The target was an N-acetyltransferase from Pontibacter.

Target sequence: MYSYLLEELSKAIGARLLVQFEYNGSIYVVEPHLVGHNHNHQDCLCAWLAERLKGADEKNRWHCFMLSDIRNLKLLDKRFSQHRPGYDPYDNSMSRIYYRI

Starting nanobody, numbered sequentially along the chain: QVQLVESGGGLVQPGRSLRLSCAASGYDISDDFMAWYRQAPGKQRELVASILSDGSTNYADSVKGRFTISRDNGKNTVYLQMNSLKPEDTAVYYCNVPSTNYWGQGTQVTVSS

Here is the predicted structure of the unmutated complex.
């Protein structure tokens, strides 16, 4: 189940590509920054929301997505160039980091 | 207060075209991230097309090359041009504002074989 999703996210992180996916009935477009295993034994994607969501902080668009709930991931032709403010490449909420920018 | 009203659905023969409209009131959708979904009987709702805030567009593989999403900010409206329609395109089509999660009530498209 995860092998395709992890492979595609690794490509997107390595190439700095935006990704689009469905998550709990909604569509998201994000800049994928880090994929890891959290202390609740869940694999998750930490990403910056490239398109705004209702109620999201304009300055802090960080969101964590459980990989098990990501559906229909699509890599877009649009790139991001740099990590976003507040990116923590040593995220201590993770017991293991698989991929990061 | 916010309403999204889809229109332009109907019954058509395979190979024909329809243009769906999604008119917004009570909310300005200019340059907003917008999506079209569809739901066929007995199936889960699926994303058909999206148009991002910068105007770039994305499509489900099943409709790529046949459908075009566009917008007219002056009319506060988003469109779905559906060409070369197939019976498998039969569904209720919904527009959606992902940023606010507003949904329209849907418009029925039926492609009879």
């Amino acid at each position: 189940m995860y092998s395709y999703l992890l492979e595609e996210l690794s490509k997107a992180i390595g190439a700095r590509l935006l990704v689009q996916f469905e998550y709990n009935g909604s569509i998201y477009v994000v800049e994928p920054h880090l994929v890891g295993h959290n202390h609740n034994h869940q694999d998750c994607l930490c990403a910056w929301l490239a398109e705004r969501l209702k109620g999201a902080d304009e300055k802090n668009r960080w969101h964590c997505f459980m990989l098990s709930d990501i559906r229909n991931l699509k890599l877009l032709d649009k790139r991001f160039s740099q990590h976003r403010p507040g990116y923590d490449p040593y995220d201590n909420s993770m017991s293991r980091i698989y991929y990061r920018i | 207060q916010v309403q999204l009203v889809e229109s332009g659905g109907g019954l058509v023969q395979p190979g024909r075209s329809l243009r769906l409209s999604c008119a917004a009131s009570g909310y300005d959708i200019s340059d907003d991230f917008m999506a079209w979904y569809r739901q066929a009987p007995g199936k889960q709702r699926e994303l058909v097309a999206s148009i991002l805030s910068d105007g770039s567009t994305n499509y489900a593989d099943s409709v790529k090359g046949r459908f075009t999403i566009s917008r007219d900010n002056g009319k506060n409206t988003v469109y779905l041009q559906m060409n070369s329609l197939k019976p498998e395109d039969t569904a209720v089509y919904y527009c959606n504002v992902p940023s606010t999660n507003y949904w329209g009530q849907g418009t029925q498209v039926t492609v009879s074989s």

All structures and mutation effects described here were computed, and none was measured in the laboratory.

## Variant 1: S99E

The CDR3 mutation S99E was predicted to be beneficial. Serine had made a backbone hydrogen bond with target K54. Glutamate instead formed a salt bridge with target R52, lay against Y28 and made a backbone hydrogen bond to S26, while binder D28 and S30 took over contact with K54. The gain may have come from both the charge pairing and this rearrangement. The variant became the baseline.

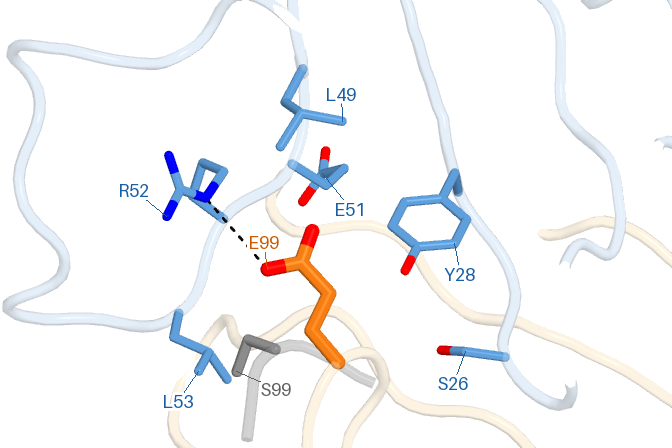
S99E near target S26, Y28 and R52, with the old side chain gray, the new one orange and target residues blue. These views use one predicted model apiece and draw its polar contacts as dashes; the description keeps to bonds found in a majority of the models.

## Variant 2: S30E, A35Y, S53A

Together, S30E and A35Y in CDR1 and S53A in CDR2 were predicted to be strongly deleterious. In the baseline, S30 and S53 hydrogen-bonded to target K54 and E51, respectively, and A35 grazed target I27. The variant could not be placed reliably on the target. Losing a hydroxyl or crowding in a tyrosine could have mattered, but no single mutation could be blamed.

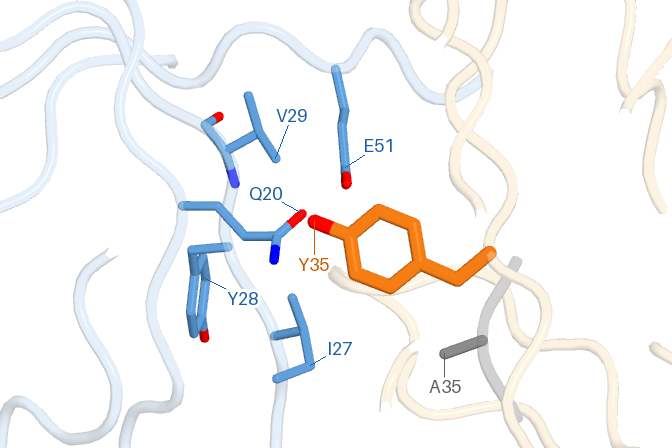
A35Y near target Q20, I27 and V29.

## Variant 3: T100I

T100I in CDR3 was predicted to be deleterious. Threonine had rested against target L53, whereas isoleucine only brushed K54. Some packing appeared elsewhere, but binder D28 and S30 lost their polar links to target K54, which probably outweighed it.

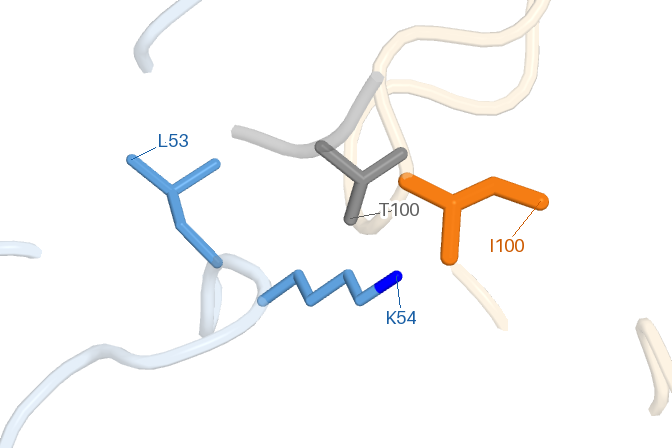
T100I beside target L53 and K54.

## Variant 4: N58F

The prediction for N58F in CDR2 was deleterious. Asparagine had touched and hydrogen-bonded to target Q20, while phenylalanine lay against target L76. Binder E99 also lost its salt bridge with target R52. The hydrophobic contact apparently did not repay these polar losses.

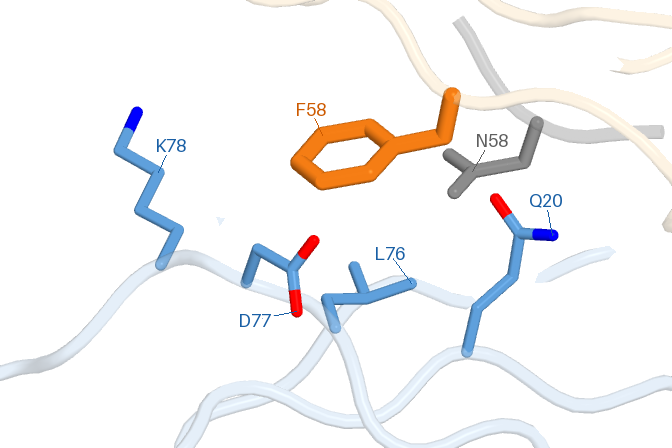
N58F with target Q20, L76 and K78.

## Variant 5: F33L

In CDR1, F33L was predicted to be deleterious. Leucine met the same target residues as phenylalanine: I27, V29 and E51. However, binder D28, S30 and D32 each lost a contact with target K54, suggesting that the smaller side chain changed how the loop sat.

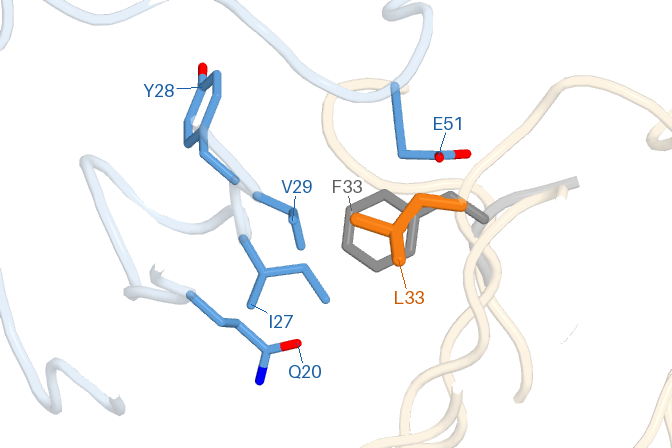
F33L against target I27, V29 and E51.

## Variant 6: N58H

A strongly deleterious effect was predicted for N58H. No dependable model of the complex emerged. Histidine may have been unable to reproduce the asparagine's hydrogen bond to target Q20, though that alone would not explain the size of the drop.

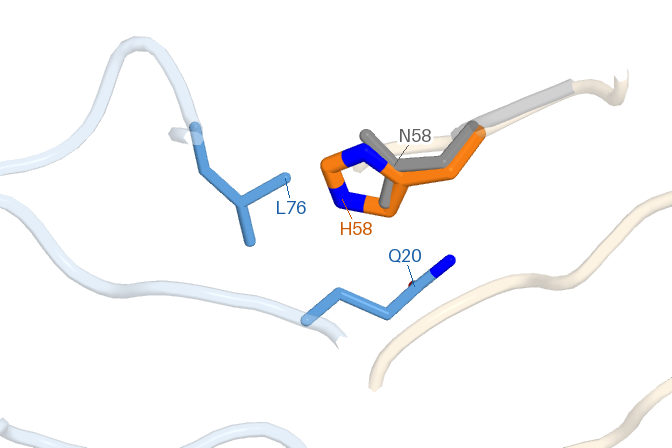
N58H near target Q20 and L76.

## Variant 7: S56R

S56R in CDR2 was predicted to be strongly deleterious. Serine had no persistent target contact, yet with arginine the nanobody's placement became uncertain. A long, positive side chain near target K78 was a possible cause, but the contacts gave no explanation.

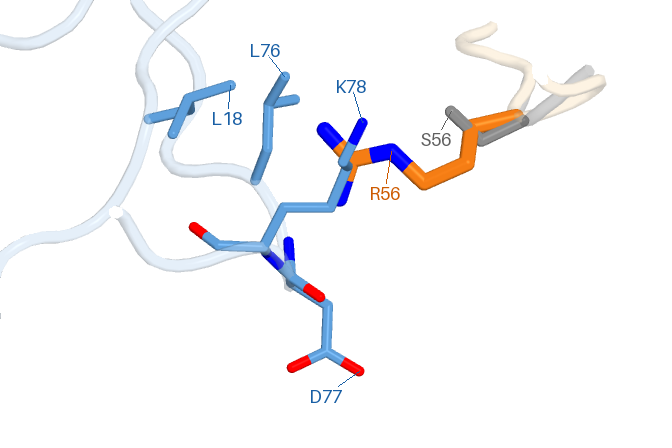
S56R near target L76, D77 and K78.

## Variant 8: D28N

The CDR1 mutation D28N was predicted to be neutral and was not kept. Asparagine preserved the backbone hydrogen bond to target K54 but gave up the salt bridge, so that charge pair seemed to contribute little.

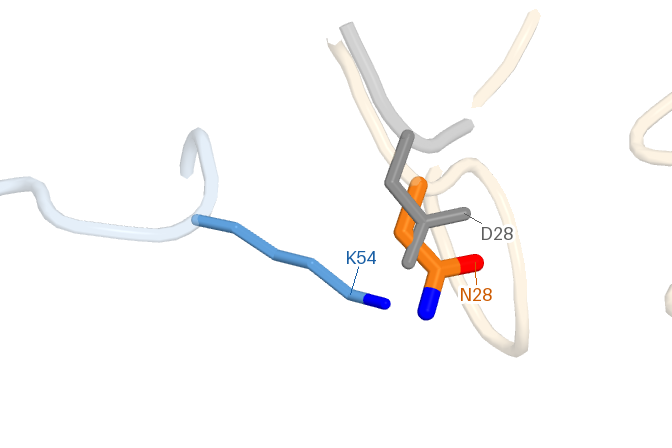
D28N beside target K54.

## Variant 9: S53F

For S53F, the predicted effect was strongly deleterious. Serine had hydrogen-bonded to target E51 through both backbone and side chain, and the variant had no credible bound arrangement. A bulky ring without a hydroxyl was presumably a poor partner for the carboxylate.

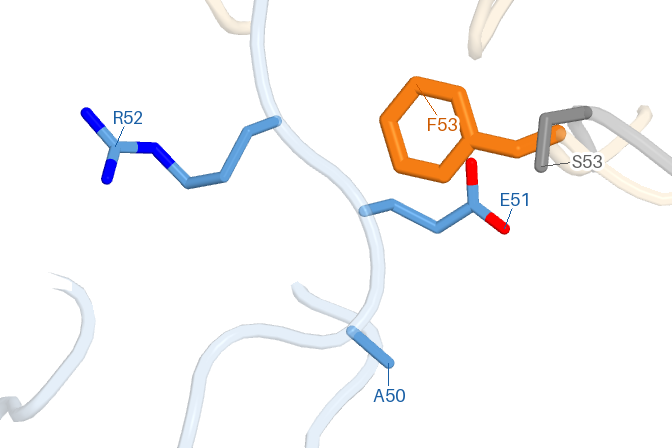
S53F near target A50, E51 and R52.

## Variant 10: D54E

D54E in CDR2 was predicted to be strongly deleterious. Aspartate had formed a salt bridge with target K78, while the glutamate variant could not be modelled with confidence. Because the charge was unchanged, the extra length may have been hard to accommodate in this baseline.

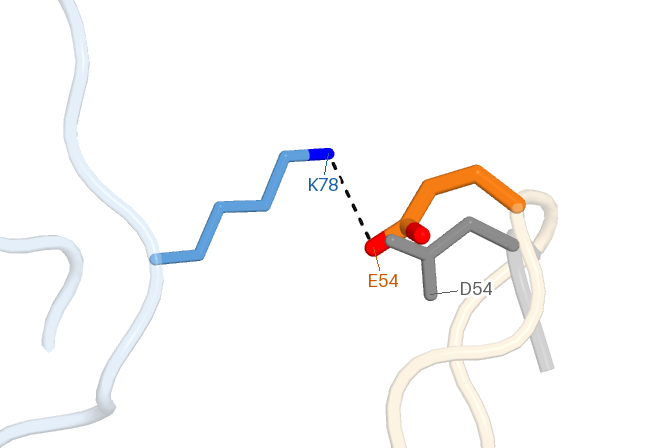
D54E beside target K78.

## Variant 11: F33W, L52Y, E99F

The combination of F33W, L52Y and E99F was predicted to be strongly deleterious. It enlarged the side chains covering target V29 and E51 and removed the charge paired with target R52. No reliable complex resulted, and the effects of bulk and lost charge could not be separated.

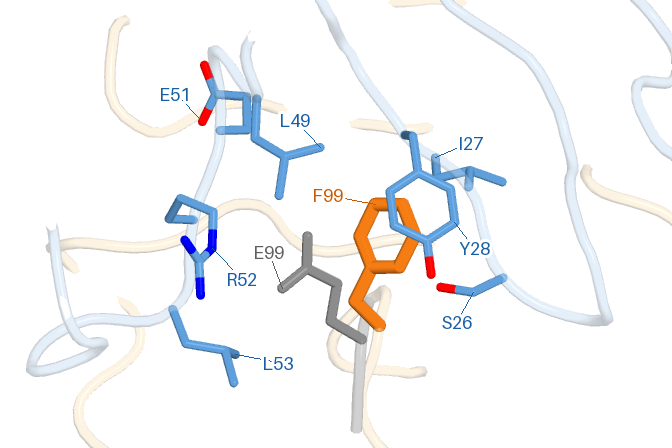
E99F near target S26, Y28 and R52.

## Variant 12: Y27T, F33L, Y59E

Y27T and F33L in CDR1, with Y59E in CDR2, were predicted to be beneficial. Binder Y27 had only skimmed target L53 and K54, whereas threonine lay against K54 and hydrogen-bonded to it. L33 retained the packing of F33, and E59 kept a backbone hydrogen bond to target K74.

Elsewhere, binder N58 gained contact with target L76, and binder V97 with K54, while binder D28, S30 and S53 each lost a polar link. All three mutations entered the baseline, although F33L had been deleterious alone and may simply have been carried along.

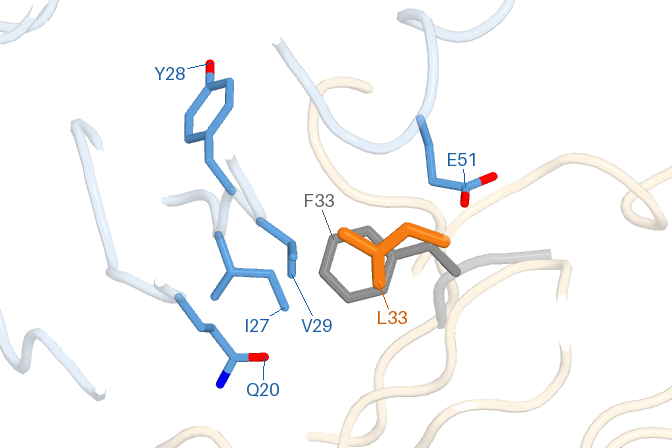
F33L among target I27, V29 and E51.

## Variant 13: T27Y

The reversion T27Y was predicted to be deleterious. Tyrosine made no lasting contact in place of threonine's hold on target K54, and binder D28 and D32 lost their links to that lysine too. This isolated a contribution from T27, whose small polar side chain probably helped CDR1 settle around K54.

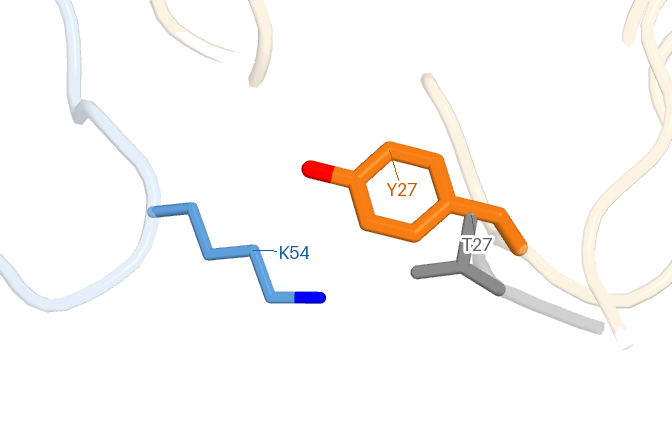
T27Y beside target K54.

## Variant 14: N58F

On the updated baseline, N58F was predicted to be beneficial. Here asparagine touched target L76 and had no hydrogen bond to Q20 to lose, which may explain the contrast with variant 4. Phenylalanine covered both target L76 and K78, whose aliphatic portions suit an aromatic ring.

Binder L52 gained packing against target A50, and binder S53 and S56 gained hydrogen bonds to target E51 and K78, respectively, although binder E59 lost its bond to K74. N58F was added to the baseline.

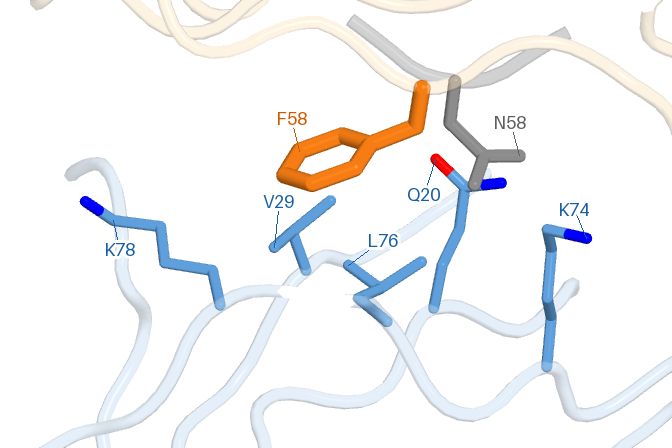
N58F near target K74, L76 and K78.

## Variant 15: S53N

S53N was predicted to be strongly deleterious. Asparagine kept the backbone hydrogen bond to target E51, but simple packing replaced the side-chain bond. Binder T27, L52 and S56 also lost packing contacts, suggesting little room for even a modestly larger polar residue.

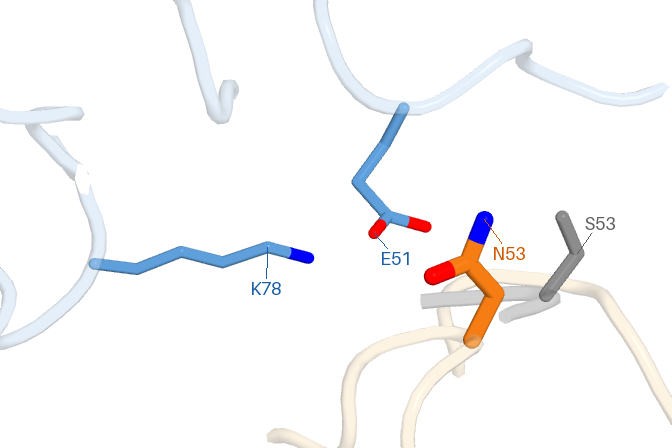
S53N with target E51 and K78.

## Variant 16: S53R

The prediction for S53R was strongly deleterious. Arginine kept the backbone hydrogen bond to target E51 but formed no salt bridge with it, and came close to target R52 and R61, which likely repelled it. Binder L52 lost contact with target A50, and binder S56 with K78.

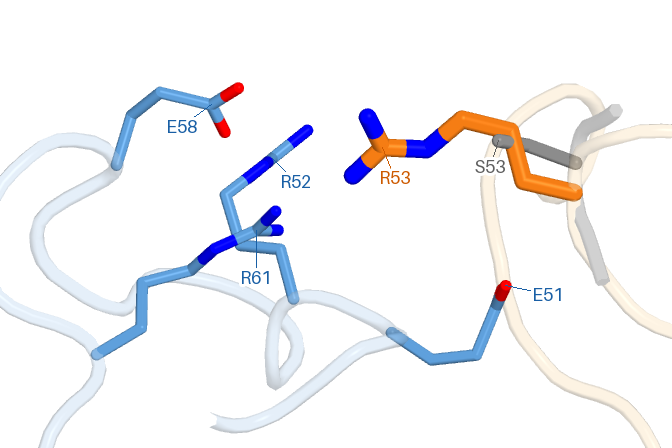
S53R among target E51, R52 and R61.

## Variant 17: S53K

S53K was also predicted to be strongly deleterious, and it left the bound position unresolved. As with arginine, a long positive side chain seemed no substitute for serine's short hydrogen bond to target E51.

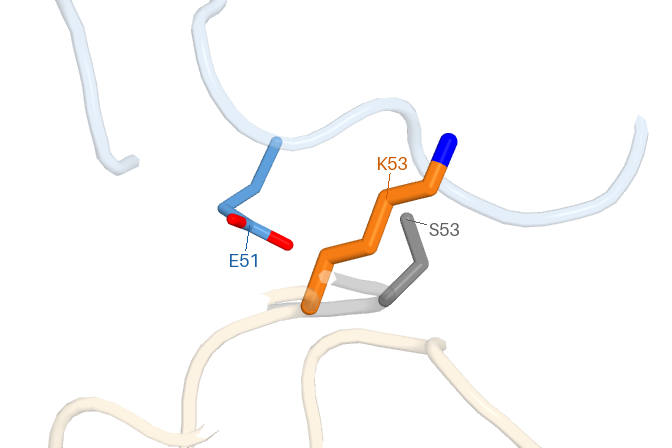
S53K beside target E51.

## Variant 18: D54E

Repeated on the current baseline, D54E was predicted to be neutral. Glutamate preserved the salt bridge with target K78, though binder S56 lost its hydrogen bond to that lysine and binder K64 its salt bridge with target D77. The contacts did not reveal why the mutation was tolerated here and not in variant 10. D54 was retained.

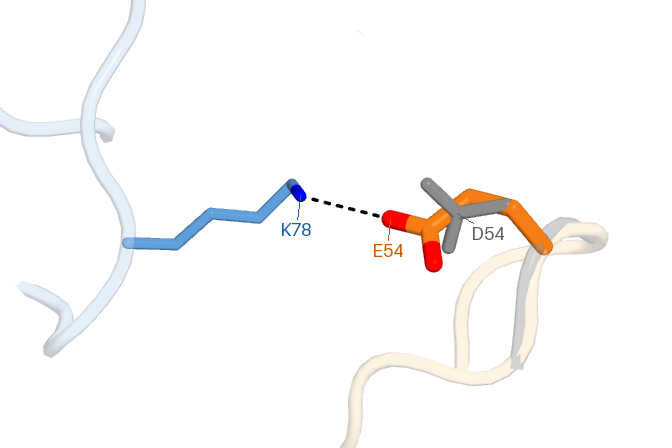
D54E with target K78.

## The final design

The best design was variant 14, carrying Y27T, F33L, N58F, Y59E and S99E. Together these were predicted to be strongly beneficial relative to the start, and the interface was modelled with confidence.

Final sequence: QVQLVESGGGLVQPGRSLRLSCAASGTDISDDLMAWYRQAPGKQRELVASILSDGSTFEADSVKGRFTISRDNGKNTVYLQMNSLKPEDTAVYYCNVPETNYWGQGTQVTVSS

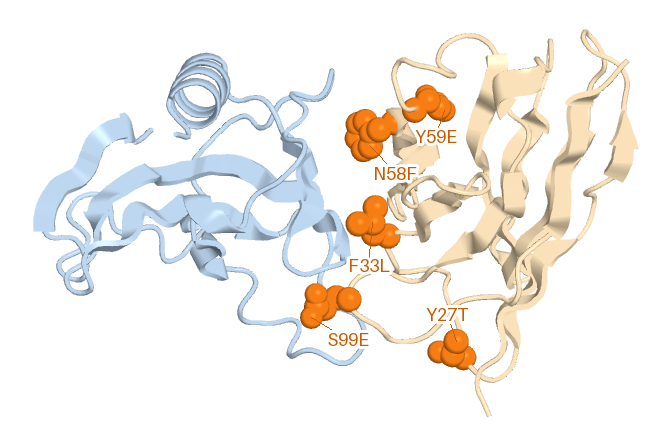
The final complex, with the target pale blue, the binder pale orange and the mutated side chains as orange spheres.

## What the predictions favored

In CDR1, the predictions favored a small hydrogen-bonding residue at position 27, joining D28 and D32 around target K54. The charge at binder position 28 appeared dispensable. Nonpolar binder residues L33, L47, L52 and P98 covered the patch around target I27 and V29, and glutamate was preferred to serine at binder position 99, beside target S26 and Y28.

In CDR2, the preferred pattern was serine at 53 for target E51, an acidic residue at 54 for target K78, with aspartate the safer choice, and phenylalanine at 58 over target L76 and K78. That phenylalanine helped only in the background containing T27, L33 and E59.

The predictions argued against tyrosine at binder position 27 and, in the background tested, arginine at 56, histidine at 58, isoleucine at 100 and simultaneous large aromatics at 33, 52 and 99. Their most consistent warning was against enlarging S53, whether with an aromatic, polar or positive side chain.